Nanobody Changes at the Surface of a DUF3618 Domain-Containing Protein

The target is a DUF3618 domain-containing protein, numbered from the first residue shown: MGDSKLNKKGLADLEKNIRQELKKAEAEANKAAGRETTPEAKARVFARVLRSHGVEDVNEAELRRKFSG

The binder is a nanobody, also numbered straight along its chain rather than by an antibody scheme, and the starting sequence is: QVQLVESGGGLVQAGGSLRLSCAASRRVLDNNTAAWFRQAPGKEREFVAKISGSGGSTTYGDSVKGRFTISRDKGKNTVYLQMDSLKPEDTAVYYCAALIRYYIGLTSVVKLYWGQGTQVTVSS

Modelled complex:
Amino acid sequence: MGDSKLNKKGLADLEKNIRQELKKAEAEANKAAGRETTPEAKARVFARVLRSHGVEDVNEAELRRKFSG
Amino acid sequence: QVQLVESGGGLVQAGGSLRLSCAASRRVLDNNTAAWFRQAPGKEREFVAKISGSGGSTTYGDSVKGRFTISRDKGKNTVYLQMDSLKPEDTAVYYCAALIRYYIGLTSVVKLYWGQGTQVTVSS
């Protein structure tokens, strides 16, 4: 029998809260990018906002492609 | 590939203090949520304390509130658990955990990592 079922709920709640925080960070990043005009500037600002929230492995080139079209 | 390593465990008399450290193989602990859990023999792994990302807010399990303090040394990629007024009931393997946020493939992802644990033994 699984001996960790009771602790899984606590960990799941923690992960859920962090995902909600991450969605807010993403919304902030989109808002900041919306103030910029070029794909390069949008990607730079989007990445900067995510990184300031501790988000790892943000790929600026991929973001530039997203904002280009 | 994030590896978490706990240190600072050992044998201590009741009423004593220990300070546990958790270090990461990548610089991820300064701004991400980290936590301590513990597991005593025959028991389920129990939440001890957490420290949130950049805001640094802390939460404690009821059994350790007022005796244990979780903290972060920003710039050193290290999270601590200061354990004061130790009781025999605090005897357990203590695990560091971290929830690291990634942005991969234009998608936000959260991954949970565990350390291997450090033994704390409190003698009466």

Everything said here about structure and binding is computed by a model; none of it has been measured.

The first design makes two changes in the binder's third hypervariable loop, CDR3: p.Ile100Tyr + p.Leu106Asn. It ranks far lower than the parent, which here is the starting design, so neither change is kept. In the parent, Ile100 only grazes the target's Glu56, while Leu106 rests against the target's Glu62, Leu63 and Lys66. With both changes, the model no longer settles on a reliable placement for either residue. Replacing greasy Leu106 with polar Asn probably weakens its contact with Leu63, but the two changes come together and their effects cannot be separated.

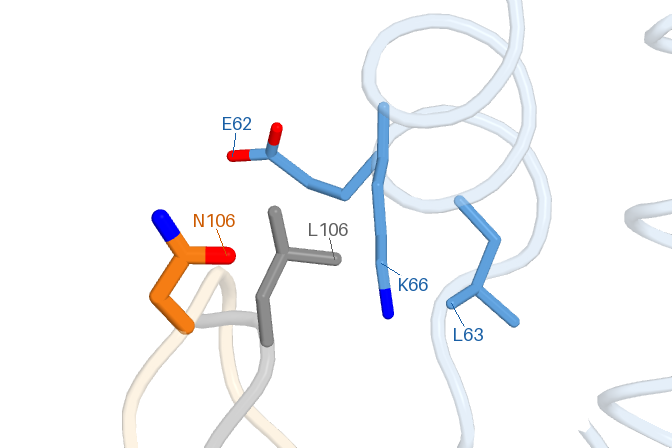
The p.Leu106Asn change near target residues Glu62, Leu63 and Lys66, with the old side chain in gray, the new one in orange and the target's residues in blue. Dashes in these pictures mark polar contacts in a single prediction; some don't hold up in repeat predictions, and the text doesn't count them.

The second design carries p.Tyr103Met, also in CDR3. The model expects it to hurt binding badly, and the parent stays. Tyr103 lies against the target's Phe46 and Leu50, and its backbone hydrogen-bonds with the backbone of the target's Glu56. Met103 has no dependable modelled position, so no new contacts can be read. Met is greasy but has neither an aromatic ring nor a hydroxyl group, and losing these may be part of the cost.

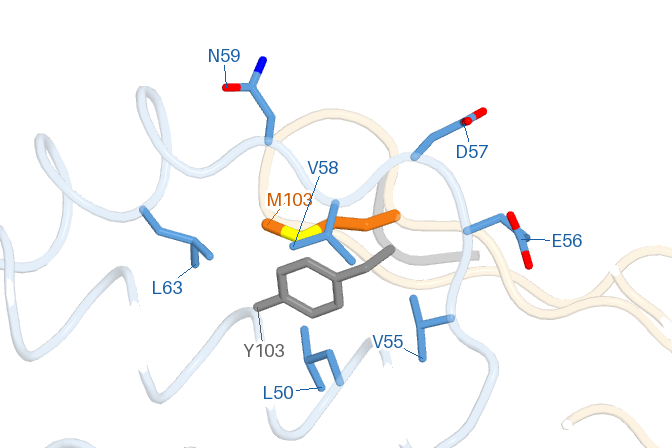
The p.Tyr103Met change, shown with target residues including Leu50, Glu56, Val58 and Leu63.

At the same position, the next design tries p.Tyr103Trp. It is less likely to bind than the parent, by the model, and is not carried forward. Trp103 keeps the contacts with the target's Phe46 and Leu50 and the backbone pairing with Glu56, and it adds contact with the target's Glu26 and Val58. Meanwhile the binder's Ser108 loses its hydrogen bond to Glu26. Trp is aromatic but larger than Tyr, so its bulk may disturb this neighbor; extra contact does not bring a better prediction.

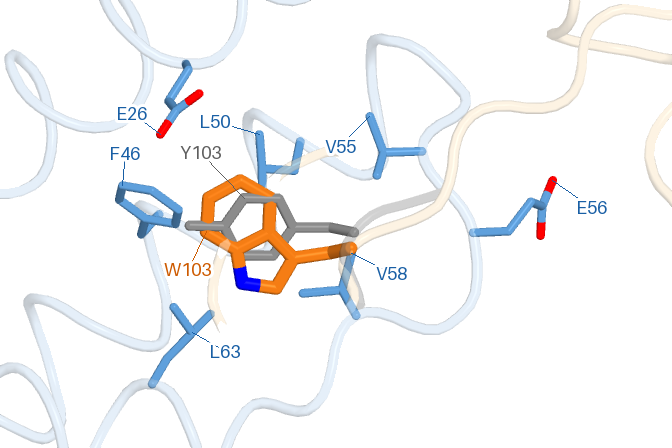
The p.Tyr103Trp change, shown with target residues including Glu26, Phe46, Leu50 and Val58.

The fourth design is p.Tyr103Leu, and its predicted affinity falls, so the parent remains. Leu103 still touches the target's Phe46 and Leu50, reaches Val58 and Leu63 as well, and keeps the backbone pairing with Glu56. The whole binder shifts, however. Leu106 now meets Phe46, and Val110 meets Glu15 and forms a backbone hydrogen bond to Arg19. In exchange, the binder's Asn32 loses its hydrogen bond to the backbone of Gly54, Thr33 leaves Ile18 and Lys50 leaves Leu14. A greasy side chain satisfies the nearby greasy residues, but it lacks the polar group of Tyr, which may matter here.

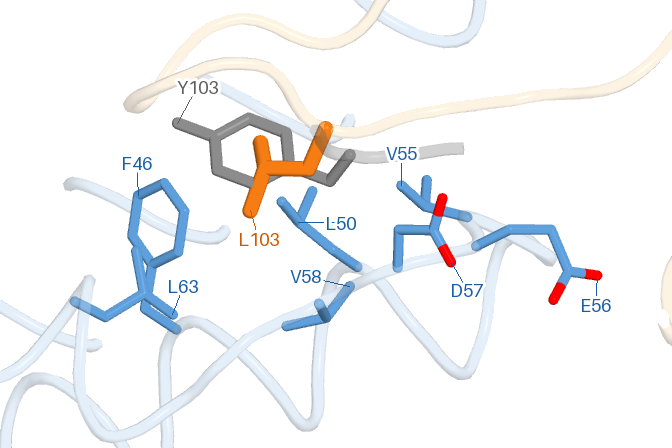
The p.Tyr103Leu change, shown with target residues including Phe46, Leu50, Val58 and Leu63.

The next design moves to CDR1, the first hypervariable loop, with p.Arg26Asn. It ranks lower than the parent and is set aside. Arg26 forms a salt bridge with the target's Asp57, whereas Asn26 makes no lasting contact with the target. The likely reason is charge: Arg is positive and Asp negative, while Asn is neutral and shorter.

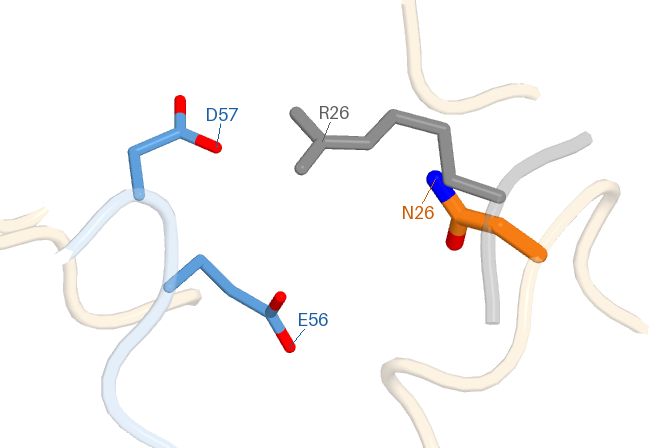
The p.Arg26Asn change beside target residues Glu56 and Asp57.

Back in CDR3, the following design has p.Ser108Thr. The change is predicted to impair binding severely, and the parent is unchanged. Ser108 touches the target's Leu22 and hydrogen-bonds to Glu26. Thr keeps the hydroxyl group and adds only a methyl group, yet the model finds no trustworthy position for it. Crowding by the added methyl is a plausible explanation, though the contacts cannot confirm it.

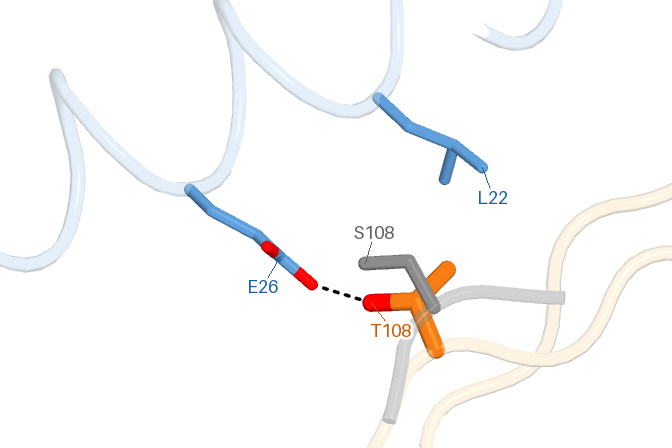
The p.Ser108Thr change beside target residues Leu22 and Glu26.

Another design returns to position 103 with p.Tyr103Gln. By the model it is less likely to bind, and it is not kept. Gln103 holds on to the target's Leu50 and the backbone pairing with Glu56, and gains Val58, but gives up Phe46. Around it, the binder's Leu106 leaves Glu62 and Leu63 for Phe46 and Phe67, the framework residue Phe47 meets Leu6, and Asn32 loses its hydrogen bond to the backbone of Gly54. Gln is polar but not aromatic, which probably suits the greasy surface of Phe46 less well.

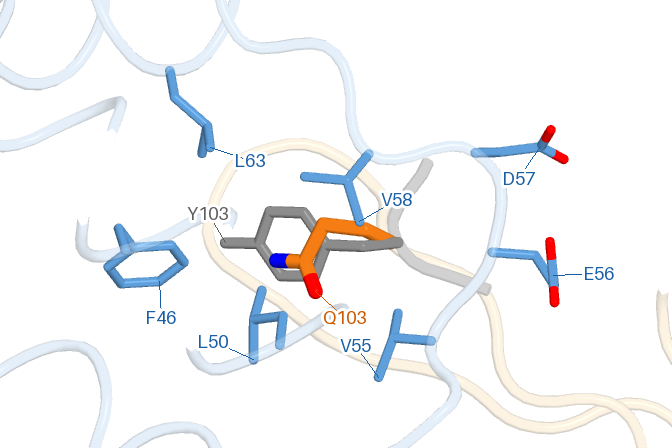
The p.Tyr103Gln change, shown with target residues including Phe46, Leu50, Glu56 and Val58.

The eighth design changes a CDR3 residue with many contacts: p.Arg101Tyr. Its predicted affinity falls steeply, and the parent stays in place. Arg101 lies along the target's Ile18, Leu22 and Val55, its side chain hydrogen-bonds to the backbone of His53, and its own backbone pairs with that of Glu56. Tyr101 has no reliable modelled position. Tyr offers an aromatic ring but no positive charge, and the loss of that charge near the target's acidic Glu21 may contribute.

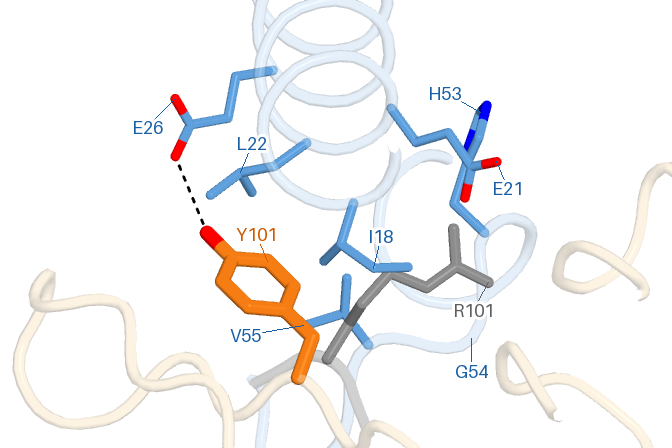
The p.Arg101Tyr change, shown with target residues including Ile18, Leu22, His53 and Val55.

The next design is p.Gly105Glu, again in CDR3. It ranks level with the parent, and the change is not adopted. Gly105 comes only marginally close to the target's Glu62; Glu105 forms a hydrogen bond to Glu62 through its backbone. The new side chain itself makes no recorded contact, and placing one acid near another offers no obvious attraction, which fits the flat result.

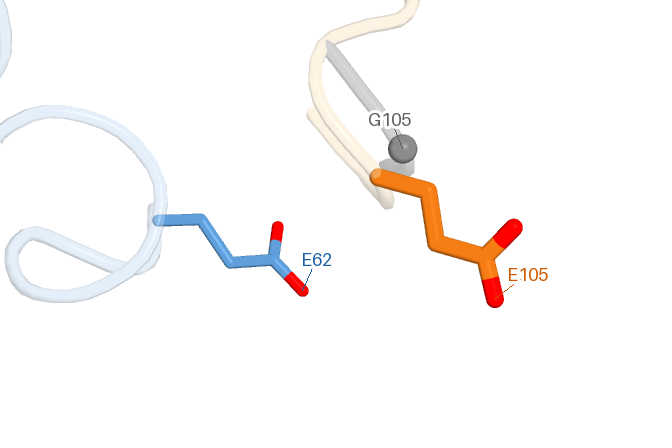
The p.Gly105Glu change beside target residue Glu62.

Position 108 comes up again with p.Ser108Gly. This design ranks higher than the parent and becomes the new parent, so Gly108 is carried forward. On contacts alone this is surprising: Gly108 only skims the target's Leu22, the serine's hydrogen bond to Glu26 is gone, and Asn32 loses its bond to the backbone of Gly54. In the new parent, however, Tyr103 is modelled with a hydrogen bond to Glu26. The smaller residue may leave more room for this, but the contacts do not settle the matter.

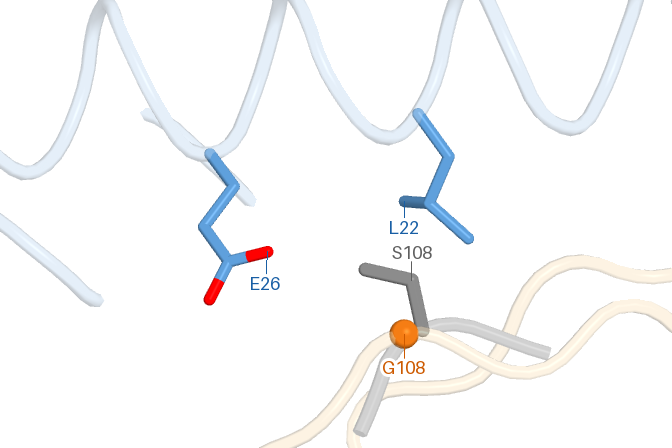
The p.Ser108Gly change beside target residues Leu22 and Glu26.

Two changes are then made together: p.Tyr103Asp + p.Gly108Ser. The pair is expected to hurt binding greatly, and the parent keeps Tyr103 and Gly108. In that parent, Tyr103 lies against the target's Glu26, Phe46 and Leu50, hydrogen-bonds to Glu26 and pairs through its backbone with Glu56. Neither Asp103 nor Ser108 has a dependable modelled position. A negative Asp close to the negative Glu26 is a likely source of trouble, but this design alone cannot separate the two changes.

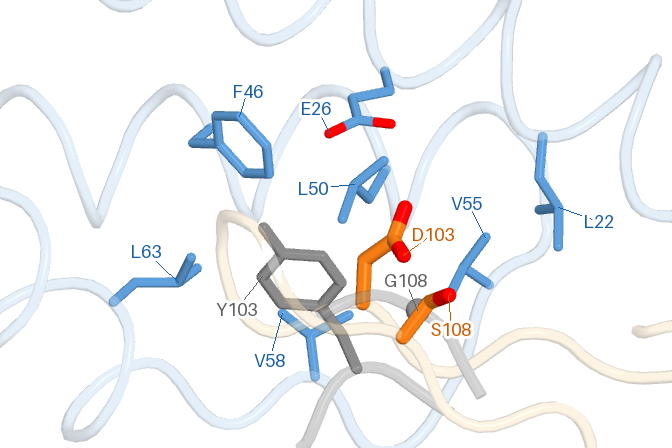
The p.Tyr103Asp + p.Gly108Ser changes, shown with target residues including Leu22, Glu26, Phe46 and Leu50.

A further CDR3 pair is p.Ile104Thr + p.Gly108Ser. Its predicted affinity is essentially unchanged, and the parent is retained. Ile104 just brushes the target's Asp57, and Thr104 makes no lasting contact. Ser108 touches Leu22 and forms a backbone hydrogen bond to Glu26, and the binder's Thr107 also bonds to Glu26. Against that, Tyr103 gives up its contact and hydrogen bond with Glu26 while meeting Val58 and Leu63, and Thr33 leaves Ile18. These gains and losses may roughly cancel, although the two changes cannot be judged singly.

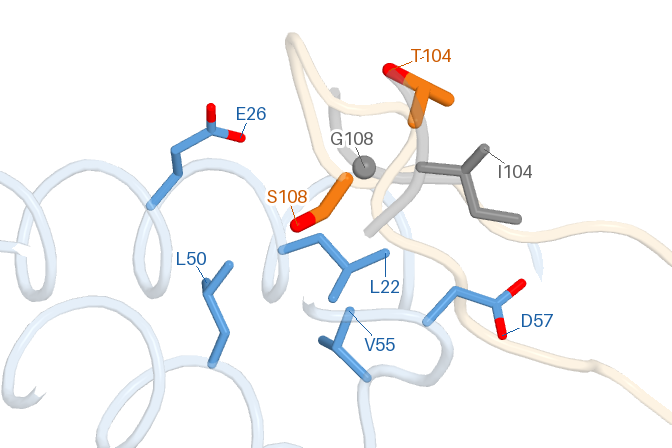
The p.Ile104Thr + p.Gly108Ser changes, shown with target residues including Leu22, Glu26 and Asp57.

The next design makes the change p.Arg101Lys. It is predicted to improve binding and becomes the parent, now with Lys101 as well as Gly108. Lys101 repeats the contacts of Arg101: the target's Ile18, Leu22 and Val55, the backbone of His53, and the backbone pairing with Glu56. Asn32 also regains its hydrogen bond to the backbone of Gly54. Keeping the positive charge probably explains why Lys is tolerated where Tyr is not, but the contacts do not clearly show why it ranks above Arg.

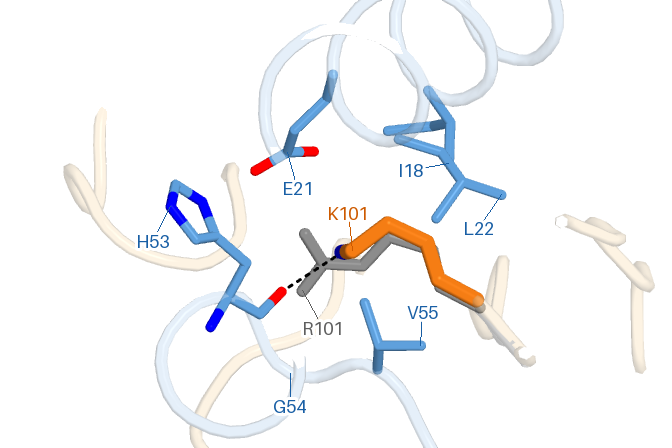
The p.Arg101Lys change, shown with target residues including Ile18, Glu21, Leu22 and His53.

Position 105 is tested with p.Gly105Arg. The model places this design on a par with the parent, which is kept. Like Gly105, Arg105 makes only fleeting contact with the target's Glu62. Opposite charges could attract here, but no salt bridge is modelled, which may be why the larger side chain brings no gain.

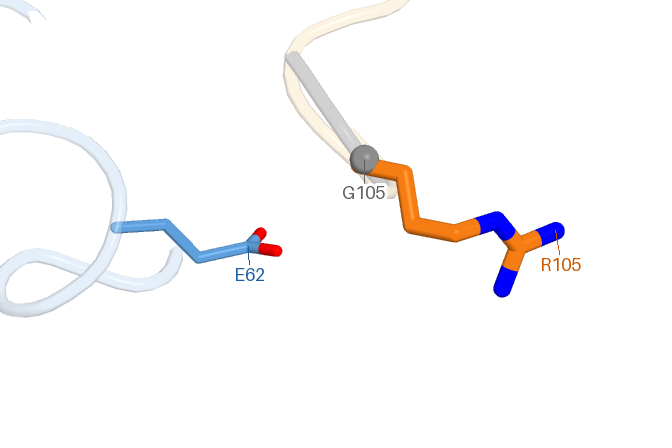
The p.Gly105Arg change beside target residue Glu62.

Two neighbors in CDR3 change in the next design, p.Leu99Ile + p.Ile100Phe. It ranks far lower, and the parent remains. Leu99 lies against the target's Leu14, Glu15 and Ile18; Ile99 keeps Leu14 and Ile18 but not Glu15. Ile100 touches Glu56, while Phe100 has no lasting contact. Elsewhere, Val28 leaves Glu56 and Asn32 loses its bond to Gly54, although Tyr103 meets Val58 and Gly105 forms a backbone hydrogen bond to Glu62. The larger Phe may fit poorly at position 100, but the design does not isolate it from Ile99.

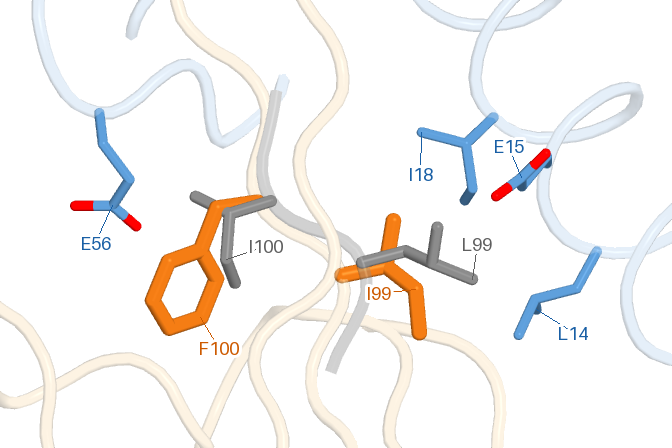
The p.Leu99Ile + p.Ile100Phe changes beside target residues Leu14, Glu15, Ile18 and Glu56.

Next come two changes near the end of CDR3, p.Val110Tyr + p.Leu112Val. Together they make the design more likely to bind, by the model, and both are carried into the new parent. Val110 rests against the target's Ile18 and Arg19. Tyr110 keeps those contacts, adds Glu15 and Leu22, and hydrogen-bonds to Glu15 and Arg19. Residue 112 remains peripheral, with Leu112 grazing Leu11 and Glu15 and Val112 only Glu15. The framework residue Phe37 gains Leu14, while Thr33 leaves Ile18. Tyr110, both aromatic and polar, plausibly suits this mixed surface, but the gain belongs to the pair.

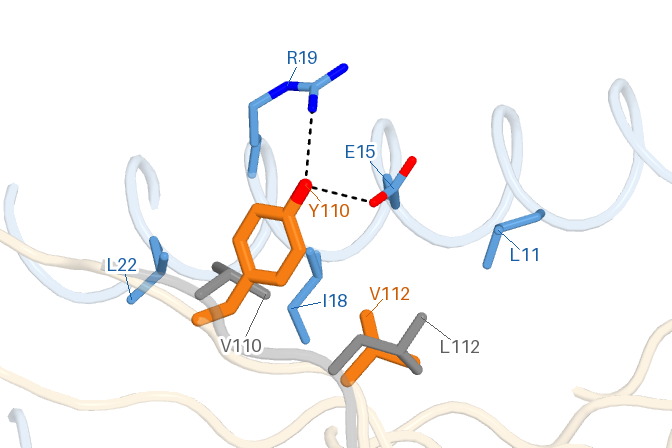
The p.Val110Tyr + p.Leu112Val changes, shown with target residues including Glu15, Ile18, Arg19 and Leu22.

The next design is p.Gly105His. It ranks about equal to the parent, and Gly105 is retained. His105, like the glycine, makes only passing contact with the target's Glu62. A bigger, polar side chain finds no firm partner here, which is consistent with the unchanged prediction.

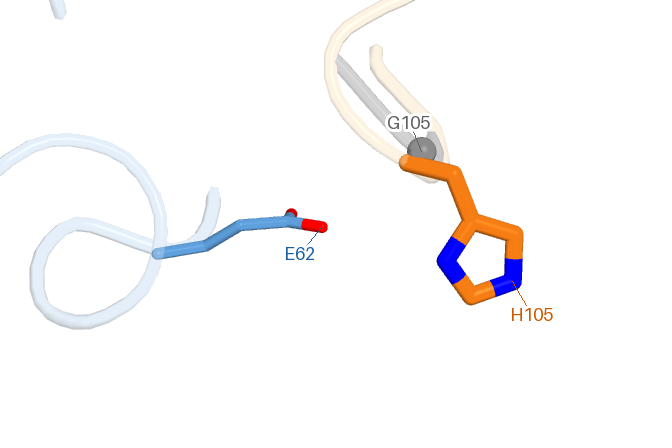
The p.Gly105His change beside target residue Glu62.

The following design tests p.Tyr103Asp alone. Binding is predicted to suffer greatly, and the parent stands. Tyr103 touches the target's Glu26, Phe46 and Leu50, hydrogen-bonds to Glu26 and pairs with the backbone of Glu56; Asp103 has no dependable position. With residue 108 left as Gly, the aspartate by itself is enough for a large predicted loss. Its negative charge near Glu26, and its lack of a greasy surface for Phe46 and Leu50, probably both count against it.

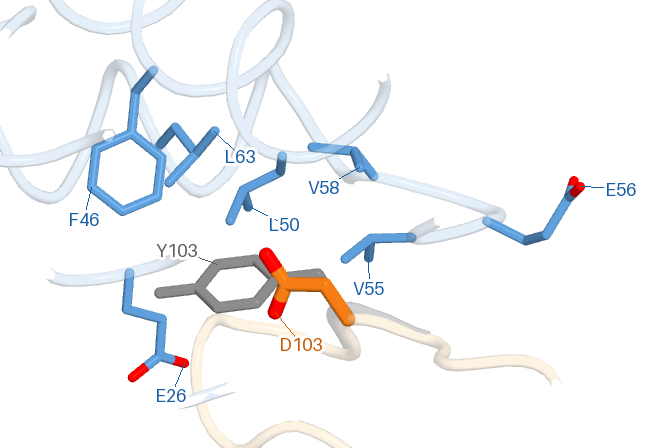
The p.Tyr103Asp change, shown with target residues including Glu26, Phe46, Leu50 and Glu56.

The best design overall combines p.Arg101Lys + p.Ser108Gly + p.Val110Tyr + p.Leu112Val, and it ranks far above the starting design. Its sequence is: QVQLVESGGGLVQAGGSLRLSCAASRRVLDNNTAAWFRQAPGKEREFVAKISGSGGSTTYGDSVKGRFTISRDKGKNTVYLQMDSLKPEDTAVYYCAALIKYYIGLTGVYKVYWGQGTQVTVSS

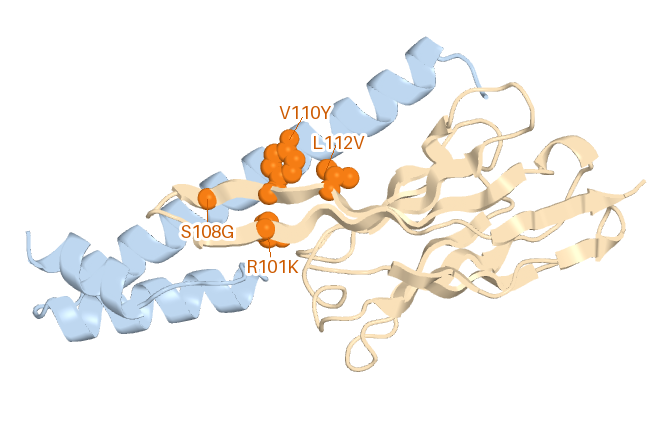
The whole final complex, with the target in pale blue, the binder in pale orange and the side chains that differ from the start as orange spheres.

The predictions favor a binder that matches both the greasy and the charged parts of this target. Position 103 is best left as Tyr, which meets Phe46 and Leu50 and, in the final model, hydrogen-bonds to Glu26. Met, Trp, Leu, Gln and Asp all rank lower there, so neither greasiness, aromaticity nor polarity alone seems to be enough. Position 101 calls for a long, positively charged side chain, with Lys ahead of Arg and Tyr far behind; the final model adds a salt bridge from Lys101 to Glu21. Position 26 favors Arg, which faces the acidic Glu56 and Asp57.

Position 108 favors a small residue. Gly ranks above Ser and Thr does badly, though Ser paired with Thr104 costs nothing noticeable. Tyr looks promising at position 110, beside Glu15, Ile18, Arg19 and Leu22, but it was tested only together with Val112. Leu99, Ile100 and Leu106 are safer kept, with the caution that their replacements were tried only in pairs. Position 105 accepts Glu, Arg or His without clear gain, so effort is better spent elsewhere. Above all, the predictions advise against an acidic residue at position 103, added bulk at position 108 and the loss of positive charge at positions 26 and 101.